# Mutations at the interface of a nanobody and L-rhamnose mutarotase

The surface of L-rhamnose mutarotase from Lentisphaerota that this nanobody covers combines aromatic and aliphatic side chains, presented by strands and helices, with a long loop rich in lysine and acidic residues. None of the binders described here has been made or assayed, so all structures and effects on binding are predictions.

Target sequence: MIRKAFYMEIQPGRIAEYTRVHNPIPEELAAIIKRHGVHNYSIFHHPGTNAMFGYMEIESEEEFAKIGSYECCHKWWKQMTENLVCAAPGADKAKEEEMNEVFHLD

Starting nanobody: QVQLVESGGGLVQAGGSLRLSCAASGRTSSKLSIGWFRQAPGKEREIVGAIRHFWGYIYYADSVRGRVTISRDYAQNTVYLQMNSLKPEDTAVYYCAARTDGGYFDPTDEDNYAYWGQGTQVTVSS

In silico complex, binder last:
Amino acid sequence: MIRKAFYMEIQPGRIAEYTRVHNPIPEELAAIIKRHGVHNYSIFHHPGTNAMFGYMEIESEEEFAKIGSYECCHKWWKQMTENLVCAAPGADKAKEEEMNEVFHLD
Amino acid sequence: QVQLVESGGGLVQAGGSLRLSCAASGRTSSKLSIGWFRQAPGKEREIVGAIRHFWGYIYYADSVRGRVTISRDYAQNTVYLQMNSLKPEDTAVYYCAARTDGGYFDPTDEDNYAYWGQGTQVTVSS
């Protein structure tokens, strides 16, 4: 499996709502993510800086890239712009920055 | 080191459809993101839509939302722009542009794309 990590930022005062809507995420969204081979998906919040870190493992890049074709996913990502920092006003999805792996231990 | 070739442009009547293709070759990667831009005569180049490698996130500009669809064929390393219900205002040269790393997440900013095709003309007659 391929390890993926990414960085986001939570807007001040939004972590409680962000947490609430992820526990649980909508069933259709969860089903799409699992169907396309995403495993061990966690999002971590650093309280001191409001940094957010996502970690997941994917079966393939091609299957992972199919998730972005679903309207369910686009509606979810648009909703998250109310909680997460965006790159520009009116964005349809919050800023996400892919991270490089610098160490791995089995 | 990435080469991009657009195709599928041409003349079409208003209300018609076209499918543009962006074929990528050279030193491509699994992190390839493709943006479609267009430039009408006398206008600044503008985003039409993009597909990012991460999640396969698809962005559409408001001016074309509901009328265009972006799709990707991994086996052919090609991204398609399907345009429906074409209007004379869609007349432009259409360019595909590529980004090969997982950097900044704004697909609308031309400066995020390092490689550009030469463009294909789309002309919509009334």
């Amino acid at each position: 499996m391929i390890r993926k990590a990414f960085y986001m930022e939570i807007q001040p005062g939004r972590i409680a709502e962000y947490t609430r809507v992820h526990n649980p995420i909508p069933e259709e969204l969860a089903a799409i993510i699992k169907r396309h081979g995403v495993h061990n998906y966690s999002i971590f919040h650093h309280p001191g800086t409001n940094a957010m870190f996502g970690y997941m493992e994917i079966e393939s890049e091609e299957e992972f890239a199919k998730i972005g074709s679903y309207e369910c996913c686009h509606k979810w990502w648009k909703q998250m712009t109310e909680n997460l920092v965006c790159a520009a006003p009116g964005a349809d999805k919050a800023k996400e920055e892919e991270m490089n792996e610098v160490f791995h231990l089995d | 080191q990435v080469q991009l070739v657009e195709s599928g442009g041409g003349l079409v009547q208003a209300g018609g459809s076209l499918r543009l293709s962006c074929a990528a070759s050279g030193r491509t990667s699994s992190k390839l993101s493709i943006g479609w831009f267009r430039q009408a005569p006398g206008k600044e180049r503008e985003i039409v839509g993009a597909i990012r490698h991460f999640w396969g996130y698809i962005y559409y500009a408001d001016s074309v939302r509901g009328r265009v669809t972006i799709s990707r064929d991994y086996a052919q390393n090609t991204v398609y722009l399907q345009m429906n219900s074409l209007k004379p205002e869609d007349t432009a040269v259409y360019y595909c542009a590529a980004r090969t790393d997982g950097g900044y997440f704004d697909p609308t900013d031309e400066d995020n794309y390092a490689y550009w095709g030469q463009g294909t003309q789309v002309t919509v007659s009334s």

Residues are numbered sequentially along each chain, without an antibody numbering scheme. Initially, the binder's CDR2 lies against target F6, Y41, M56 and the helical region around F64 and W77. CDR3 meets the charged loop, and framework residue Y74 rests on target E62 and A65. Each variant is built from and compared with the current lead, the best design up to that point.

## G102A

G102A, in CDR3, is predicted to leave the stability of the complex essentially unchanged. The glycine only grazes target E98, and alanine makes no lasting contact. Binder K31 gains a salt bridge to E98 without evident benefit, and the starting design remains the lead.

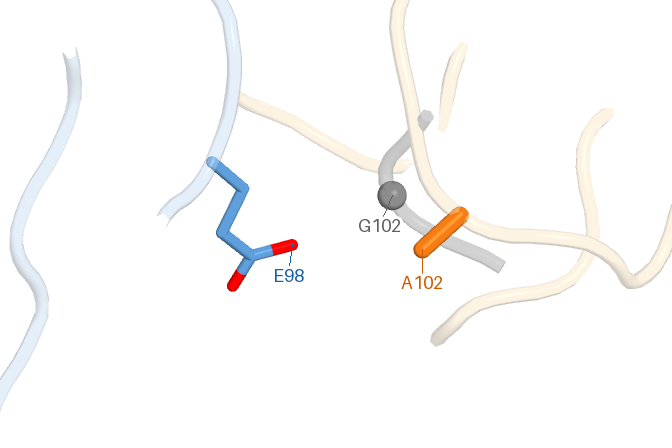
G102A near target E98, with the old side chain in gray, the new one in orange and target residues in blue. Only one of the repeated predictions is pictured each time, with dashes for its possible hydrogen bonds; the discussion ignores those that don't recur across predictions.

## Y57F and G102H

Combining Y57F with G102H has no appreciable effect on predicted stability. In CDR2, phenylalanine preserves the tyrosine's packing against target H74, W77 and K93 and adds D92, suggesting that the ring matters more than the hydroxyl. H102, like glycine, just brushes target E98. Neither mutation is kept.

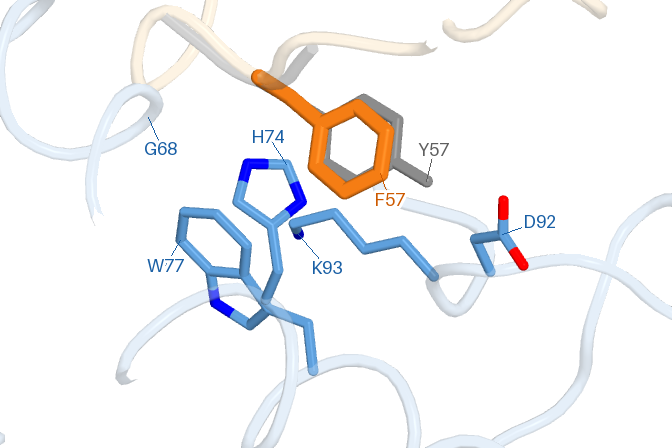
Y57F with target G68, H74, W77, D92 and K93.

## H53Y and F54H

The CDR2 pair H53Y and F54H is predicted to destabilize the complex. Binder position 53 exchanges its hydrogen bond to target E98 for bonds to K4 and E61. H54 keeps contact with target F6 and hydrogen-bonds to E96, but loses the phenylalanine's packing on M56, F64 and E98. In CDR3, Y104 leaves target A87 and, along with binder R52, gains a polar contact to target D92. The new polar contacts may not repay the lost hydrophobic packing, although the two mutations cannot be judged separately. Both are discarded.

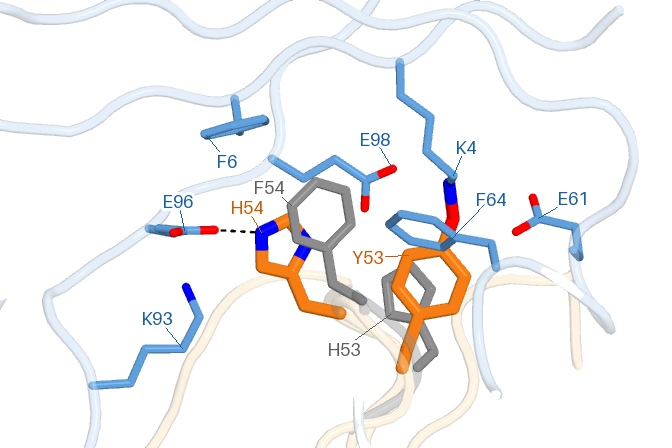
F54H and H53Y among target K4, F6, E61, F64, E96 and E98.

## K31Y

On its own, K31Y in CDR1 is predicted to destabilize the complex. The lysine lightly touches target E98 and N100, whereas tyrosine packs against E61. Removing a positive charge beside an acidic surface is a plausible cost, and the lysine stays.

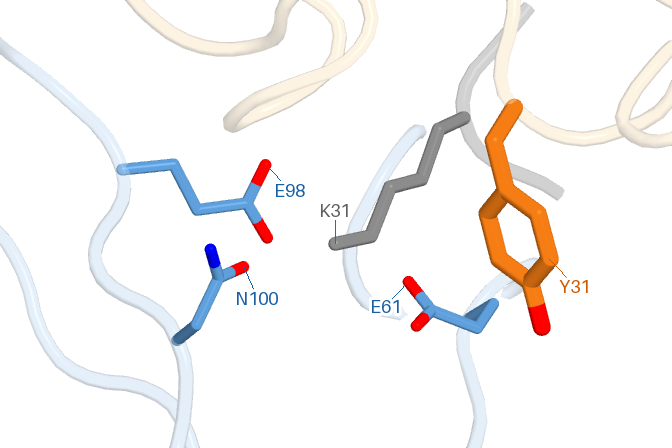
K31Y with target E61, E98 and N100.

## W55G, G56R and G102D

Together, W55G, G56R and G102D are predicted to destabilize the complex severely. No reliable binding pose emerges, so only the old contacts can be read. In the lead, W55 of CDR2 packs against target Y41, M56, F64, I67 and W77, hydrogen-bonds to E96, and forms a main-chain hydrogen bond with G68. Glycine cannot fill that space. Arginine also adds bulk where binder G56 skims target A65, G68 and S69, and D102 would bring a negative charge near target E98. Any of these could contribute, and the variant is dropped.

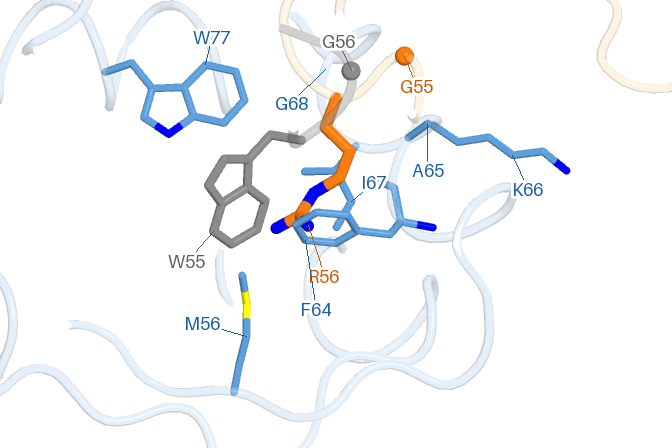
W55G and G56R, laid onto the earlier design's pose, with target M56, F64, A65, I67, G68 and W77.

## F54L, G56N and I58V

A large predicted destabilization follows from F54L, G56N and I58V, all in CDR2. The model cannot place this binder with confidence. Leucine and valine shrink the side chains that pack on the target's hydrophobic patch and on its G68 and S69, respectively. Asparagine replaces a glycine that may be needed for a tight turn or a close approach to the target helix. The lead is unchanged.

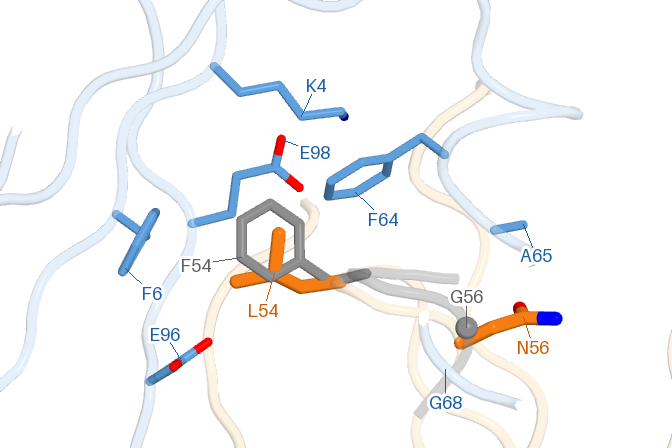
F54L and G56N near target F6, F64, A65, G68, E96 and E98.

## W55D, G102H and D106S

W55D, accompanied by G102H and D106S in CDR3, is predicted to destabilize the complex greatly, leaving no dependable pose. G102H was tolerated alongside Y57F, and binder D106 has no persistent target contact. Suspicion therefore falls mainly on W55D, which would put a small, charged group among hydrophobic residues and near target E96. None of the three is retained.

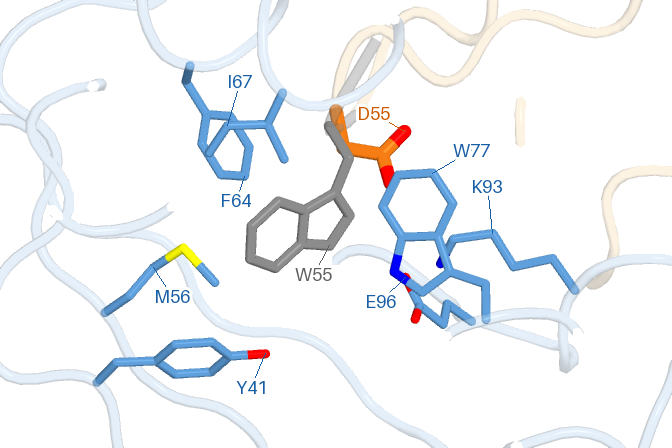
W55D with target Y41, M56, F64, I67, W77 and E96.

## G56D, G102I and F105L

The variant carrying G56D, G102I and F105L is also predicted to destabilize the complex strongly, and its pose is unresolved. Binder F105 has no stable contact to lose, and position 102 has accepted alanine and histidine, though branched isoleucine could behave differently. An aspartate crowded against target A65 and G68 is a likely but unproven cause. The starting design stays in place.

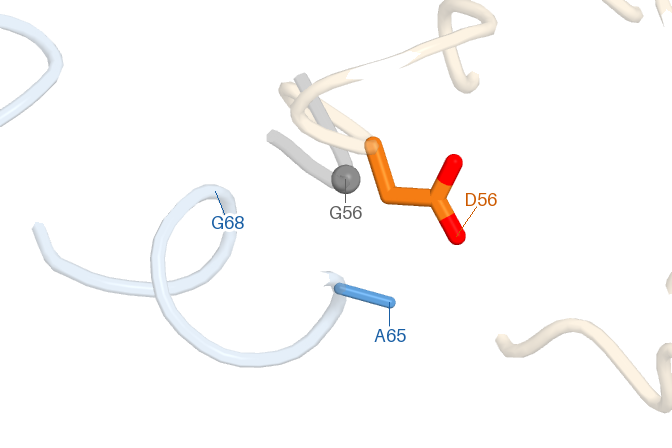
G56D beside target A65 and G68.

## I58L

The single CDR2 mutation I58L is predicted to stabilize the complex. Isoleucine packs against target G68 and S69, and leucine against S69 alone, so added contact does not explain the gain. Moving the branch point away from the backbone may let the side chain sit more comfortably on this surface. This variant becomes the current lead.

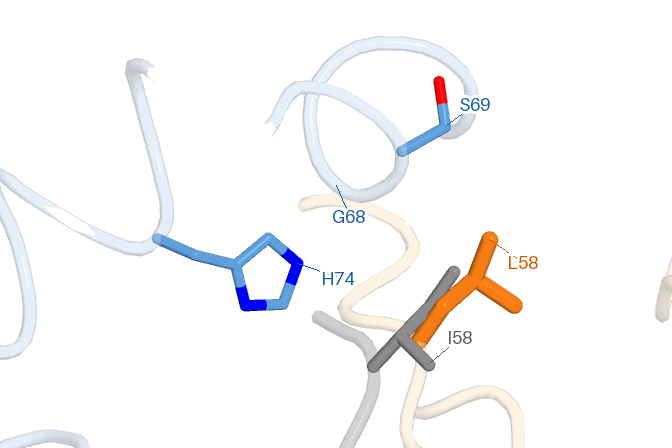
I58L with target G68, S69 and H74.

## F54V

With F54V, the prediction is a destabilized complex. In the current lead, binder F54 reaches target F6, M56, F64, E96 and E98, while valine reaches only F6. The short, branched side chain probably leaves this part of the interface underfilled, and it is not adopted.

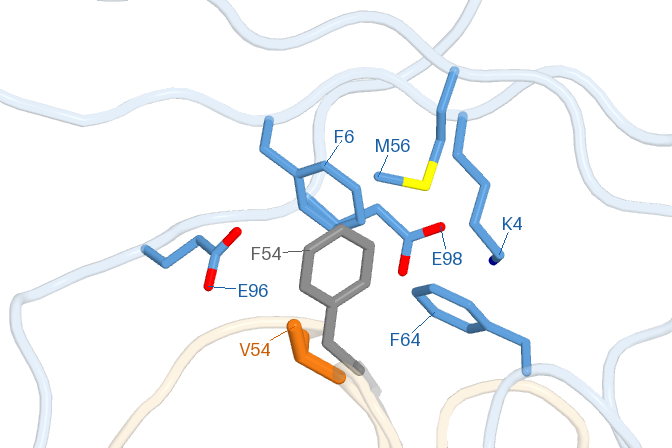
F54V with target F6, M56, F64, E96 and E98.

## R52M, F54L and P107Y

R52M and F54L in CDR2, combined with P107Y in CDR3, are predicted to stabilize the complex. Neither arginine nor methionine at binder position 52 holds a target contact, and Y107 only grazes target D92, which the proline did not contact. L54 packs on target E96 and E98 but gives up F6, M56 and F64.

Other binder residues adjust: W55 extends to target F6, H53 hydrogen-bonds to K4, and D106 packs on A88, while Y104 leaves A87. The gain may come from this wider rearrangement and cannot be assigned to one mutation. Leucine is evidently acceptable at position 54 here, which casts further suspicion on G56N in the earlier CDR2 triple. All three mutations enter the lead.

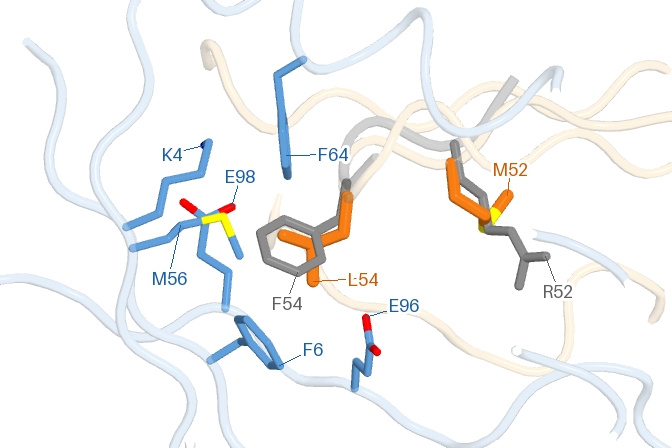
F54L and R52M, with target K4, F6, M56, F64, E96 and E98.

## F105I

Predicted stability is about the same after F105I. Both side chains make only glancing contact with target A87, consistent with a peripheral role for this CDR3 position. The lead keeps phenylalanine.

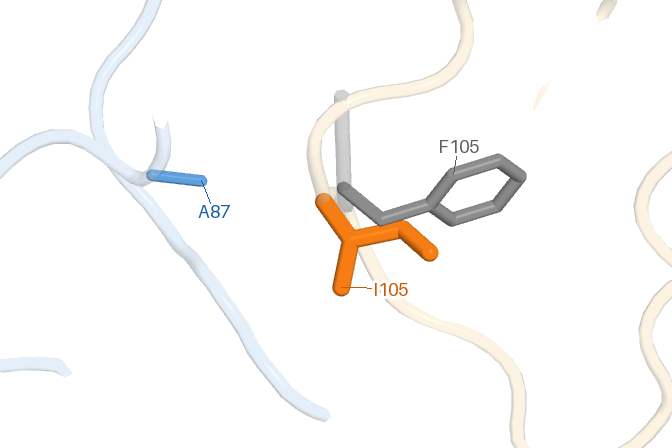
F105I near target A87.

## W55I and L58N

Pairing W55I with L58N is predicted to destabilize the complex markedly, and no trustworthy pose remains. Isoleucine is hydrophobic, but it can neither span the target pocket from F6 to W77 nor donate the indole's hydrogen bond. Asparagine meanwhile makes the contact with target S69 polar. Hydrophobicity alone may be insufficient at binder position 55, though L58N could share the cost. Both are set aside.

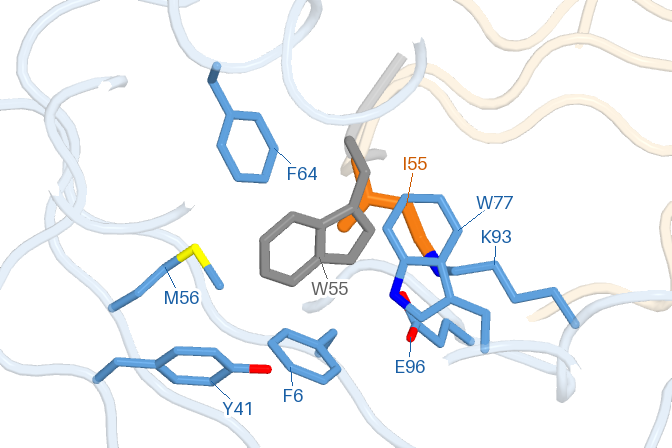
W55I with target F6, Y41, M56, F64, W77 and E96.

## D101V and Y104D

The CDR3 mutations D101V and Y104D are predicted neither to stabilize nor to destabilize the complex appreciably. Valine loses the aspartate's faint contact with target E98. Binder Y104 packs on target K93, A94 and E96 and forms a main-chain hydrogen bond with E96, whereas D104 makes a salt bridge to K95 but lies close to negatively charged E97. Binder K31 also loses the packing on target E98 and hydrogen bond to N100 that it has in the lead. Gains and losses appear to cancel, and the lead stands.

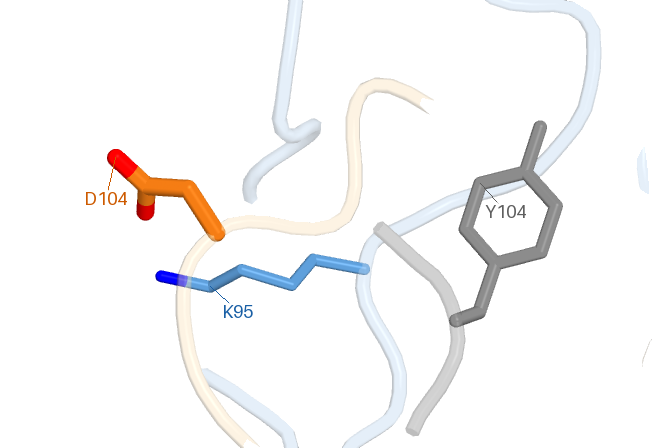
Y104D beside target K95, with the old binder laid onto the new pose.

## D101Y

D101Y alone is predicted to destabilize the complex. The tyrosine packs on target N100, and binder residues 101 and 103 gain main-chain hydrogen bonds to target E98 and E96. However, binder K31 again loses E98 and N100, and Y104 no longer packs on target E96. The new contacts seem to displace more useful ones, so D101 is retained.

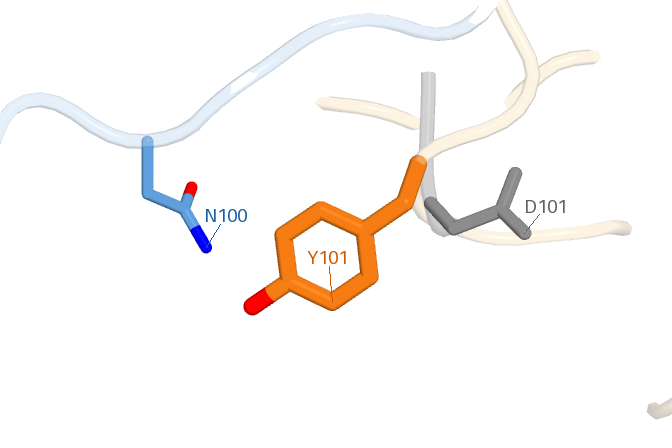
D101Y next to target N100.

## K31L and G56H

For K31L with G56H, the complex is predicted to be greatly destabilized, with no credible pose. Leucine cannot supply the lysine's charge or its side-chain hydrogen bond to target N100, and histidine puts a ring where glycine lies close to target A65, G68 and S69. Both changes could be costly, and neither is carried forward.

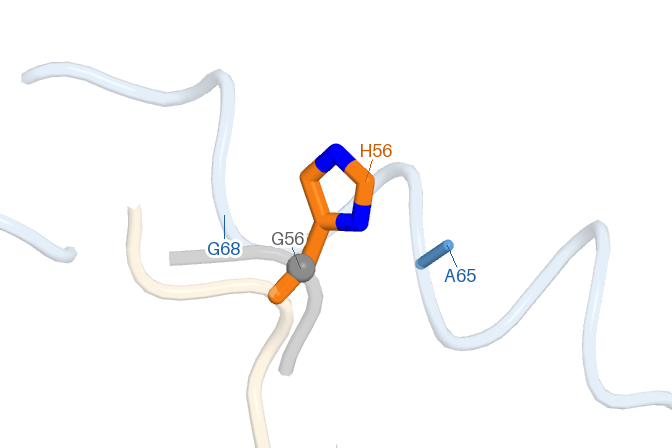
G56H beside target A65 and G68.

## Y104D and T108R

Y104D, now paired with T108R in CDR3, is predicted to stabilize the complex. In place of the tyrosine's contacts, D104 forms a salt bridge with target K93, packs on K95 and E96, and hydrogen-bonds to the E96 backbone. R108 reaches the backbone of target P89, where threonine had no lasting contact. Binder G102 gains a main-chain hydrogen bond to target E98, while binder H53 loses its bond to K4.

Unlike the variant with D101V, this one preserves the contacts of binder K31 and shows no close approach of D104 to target E97. The aspartate's value may thus depend on how CDR3 sits, or R108 may supply the gain. Both mutations join the lead.

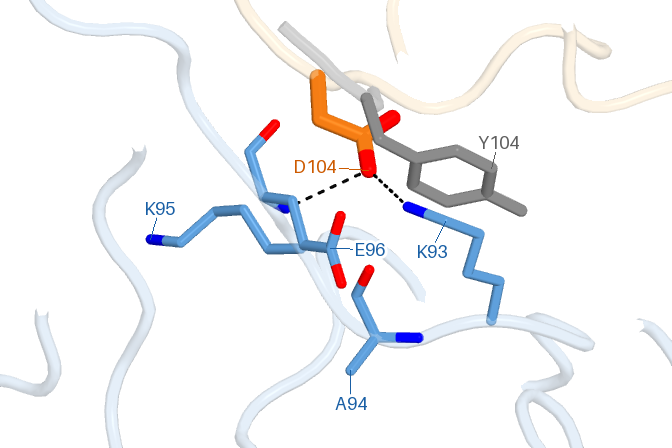
Y104D with target K93, A94, K95 and E96.

## D111N

D111N makes little difference to the predicted stability of the complex. Neither residue at this CDR3 position holds a contact with the target, and the lead is left as it is.

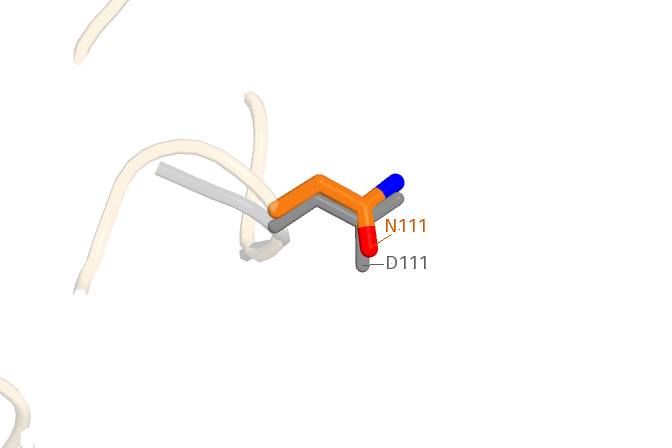
D111N, with no target residue close enough to be drawn.

## The resulting design

The best design overall carries R52M, F54L, I58L, Y104D, P107Y and T108R. It is predicted to form a far more stable complex than the starting nanobody, and its interface is modelled with confidence.

Final nanobody: QVQLVESGGGLVQAGGSLRLSCAASGRTSSKLSIGWFRQAPGKEREIVGAIMHLWGYLYYADSVRGRVTISRDYAQNTVYLQMNSLKPEDTAVYYCAARTDGGDFDYRDEDNYAYWGQGTQVTVSS

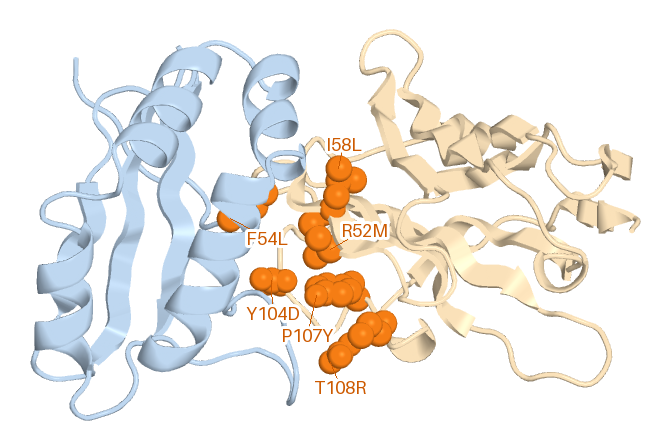
The final complex, with the target in pale blue, the binder in pale orange and side chains that differ from the start as orange spheres.

## What this target asks of a binder

The predictions favor an interface centered on CDR2, with W55 filling the target pocket of F6, Y41, M56, F64, I67 and W77, and glycine beside it at binder position 56. Every variant that replaces either residue loses a reliable pose, although each also carries other mutations. Binder position 54 suits a sizeable hydrophobic side chain, phenylalanine or, in the final context, leucine. Position 57 accepts tyrosine or phenylalanine against target H74 and W77, and position 58 prefers leucine to isoleucine. H53 and framework Y74 complete this side of the binder, meeting target E98 and the helix at E61 to A65, respectively.

Along the target's charged loop, the predictions favor complementary charges and hydrogen bonds to the backbone. Binder K31 lies against target E98 and N100, binder G102 pairs with the main chain of E98, and binder D104 and R108, favored as a pair, engage K93, E96 and P89. The changes to avoid are shrinking binder W55, adding a side chain at 56, shortening 54 to valine, and placing tyrosine at 31 or 101, where additional contacts come with a lower predicted stability.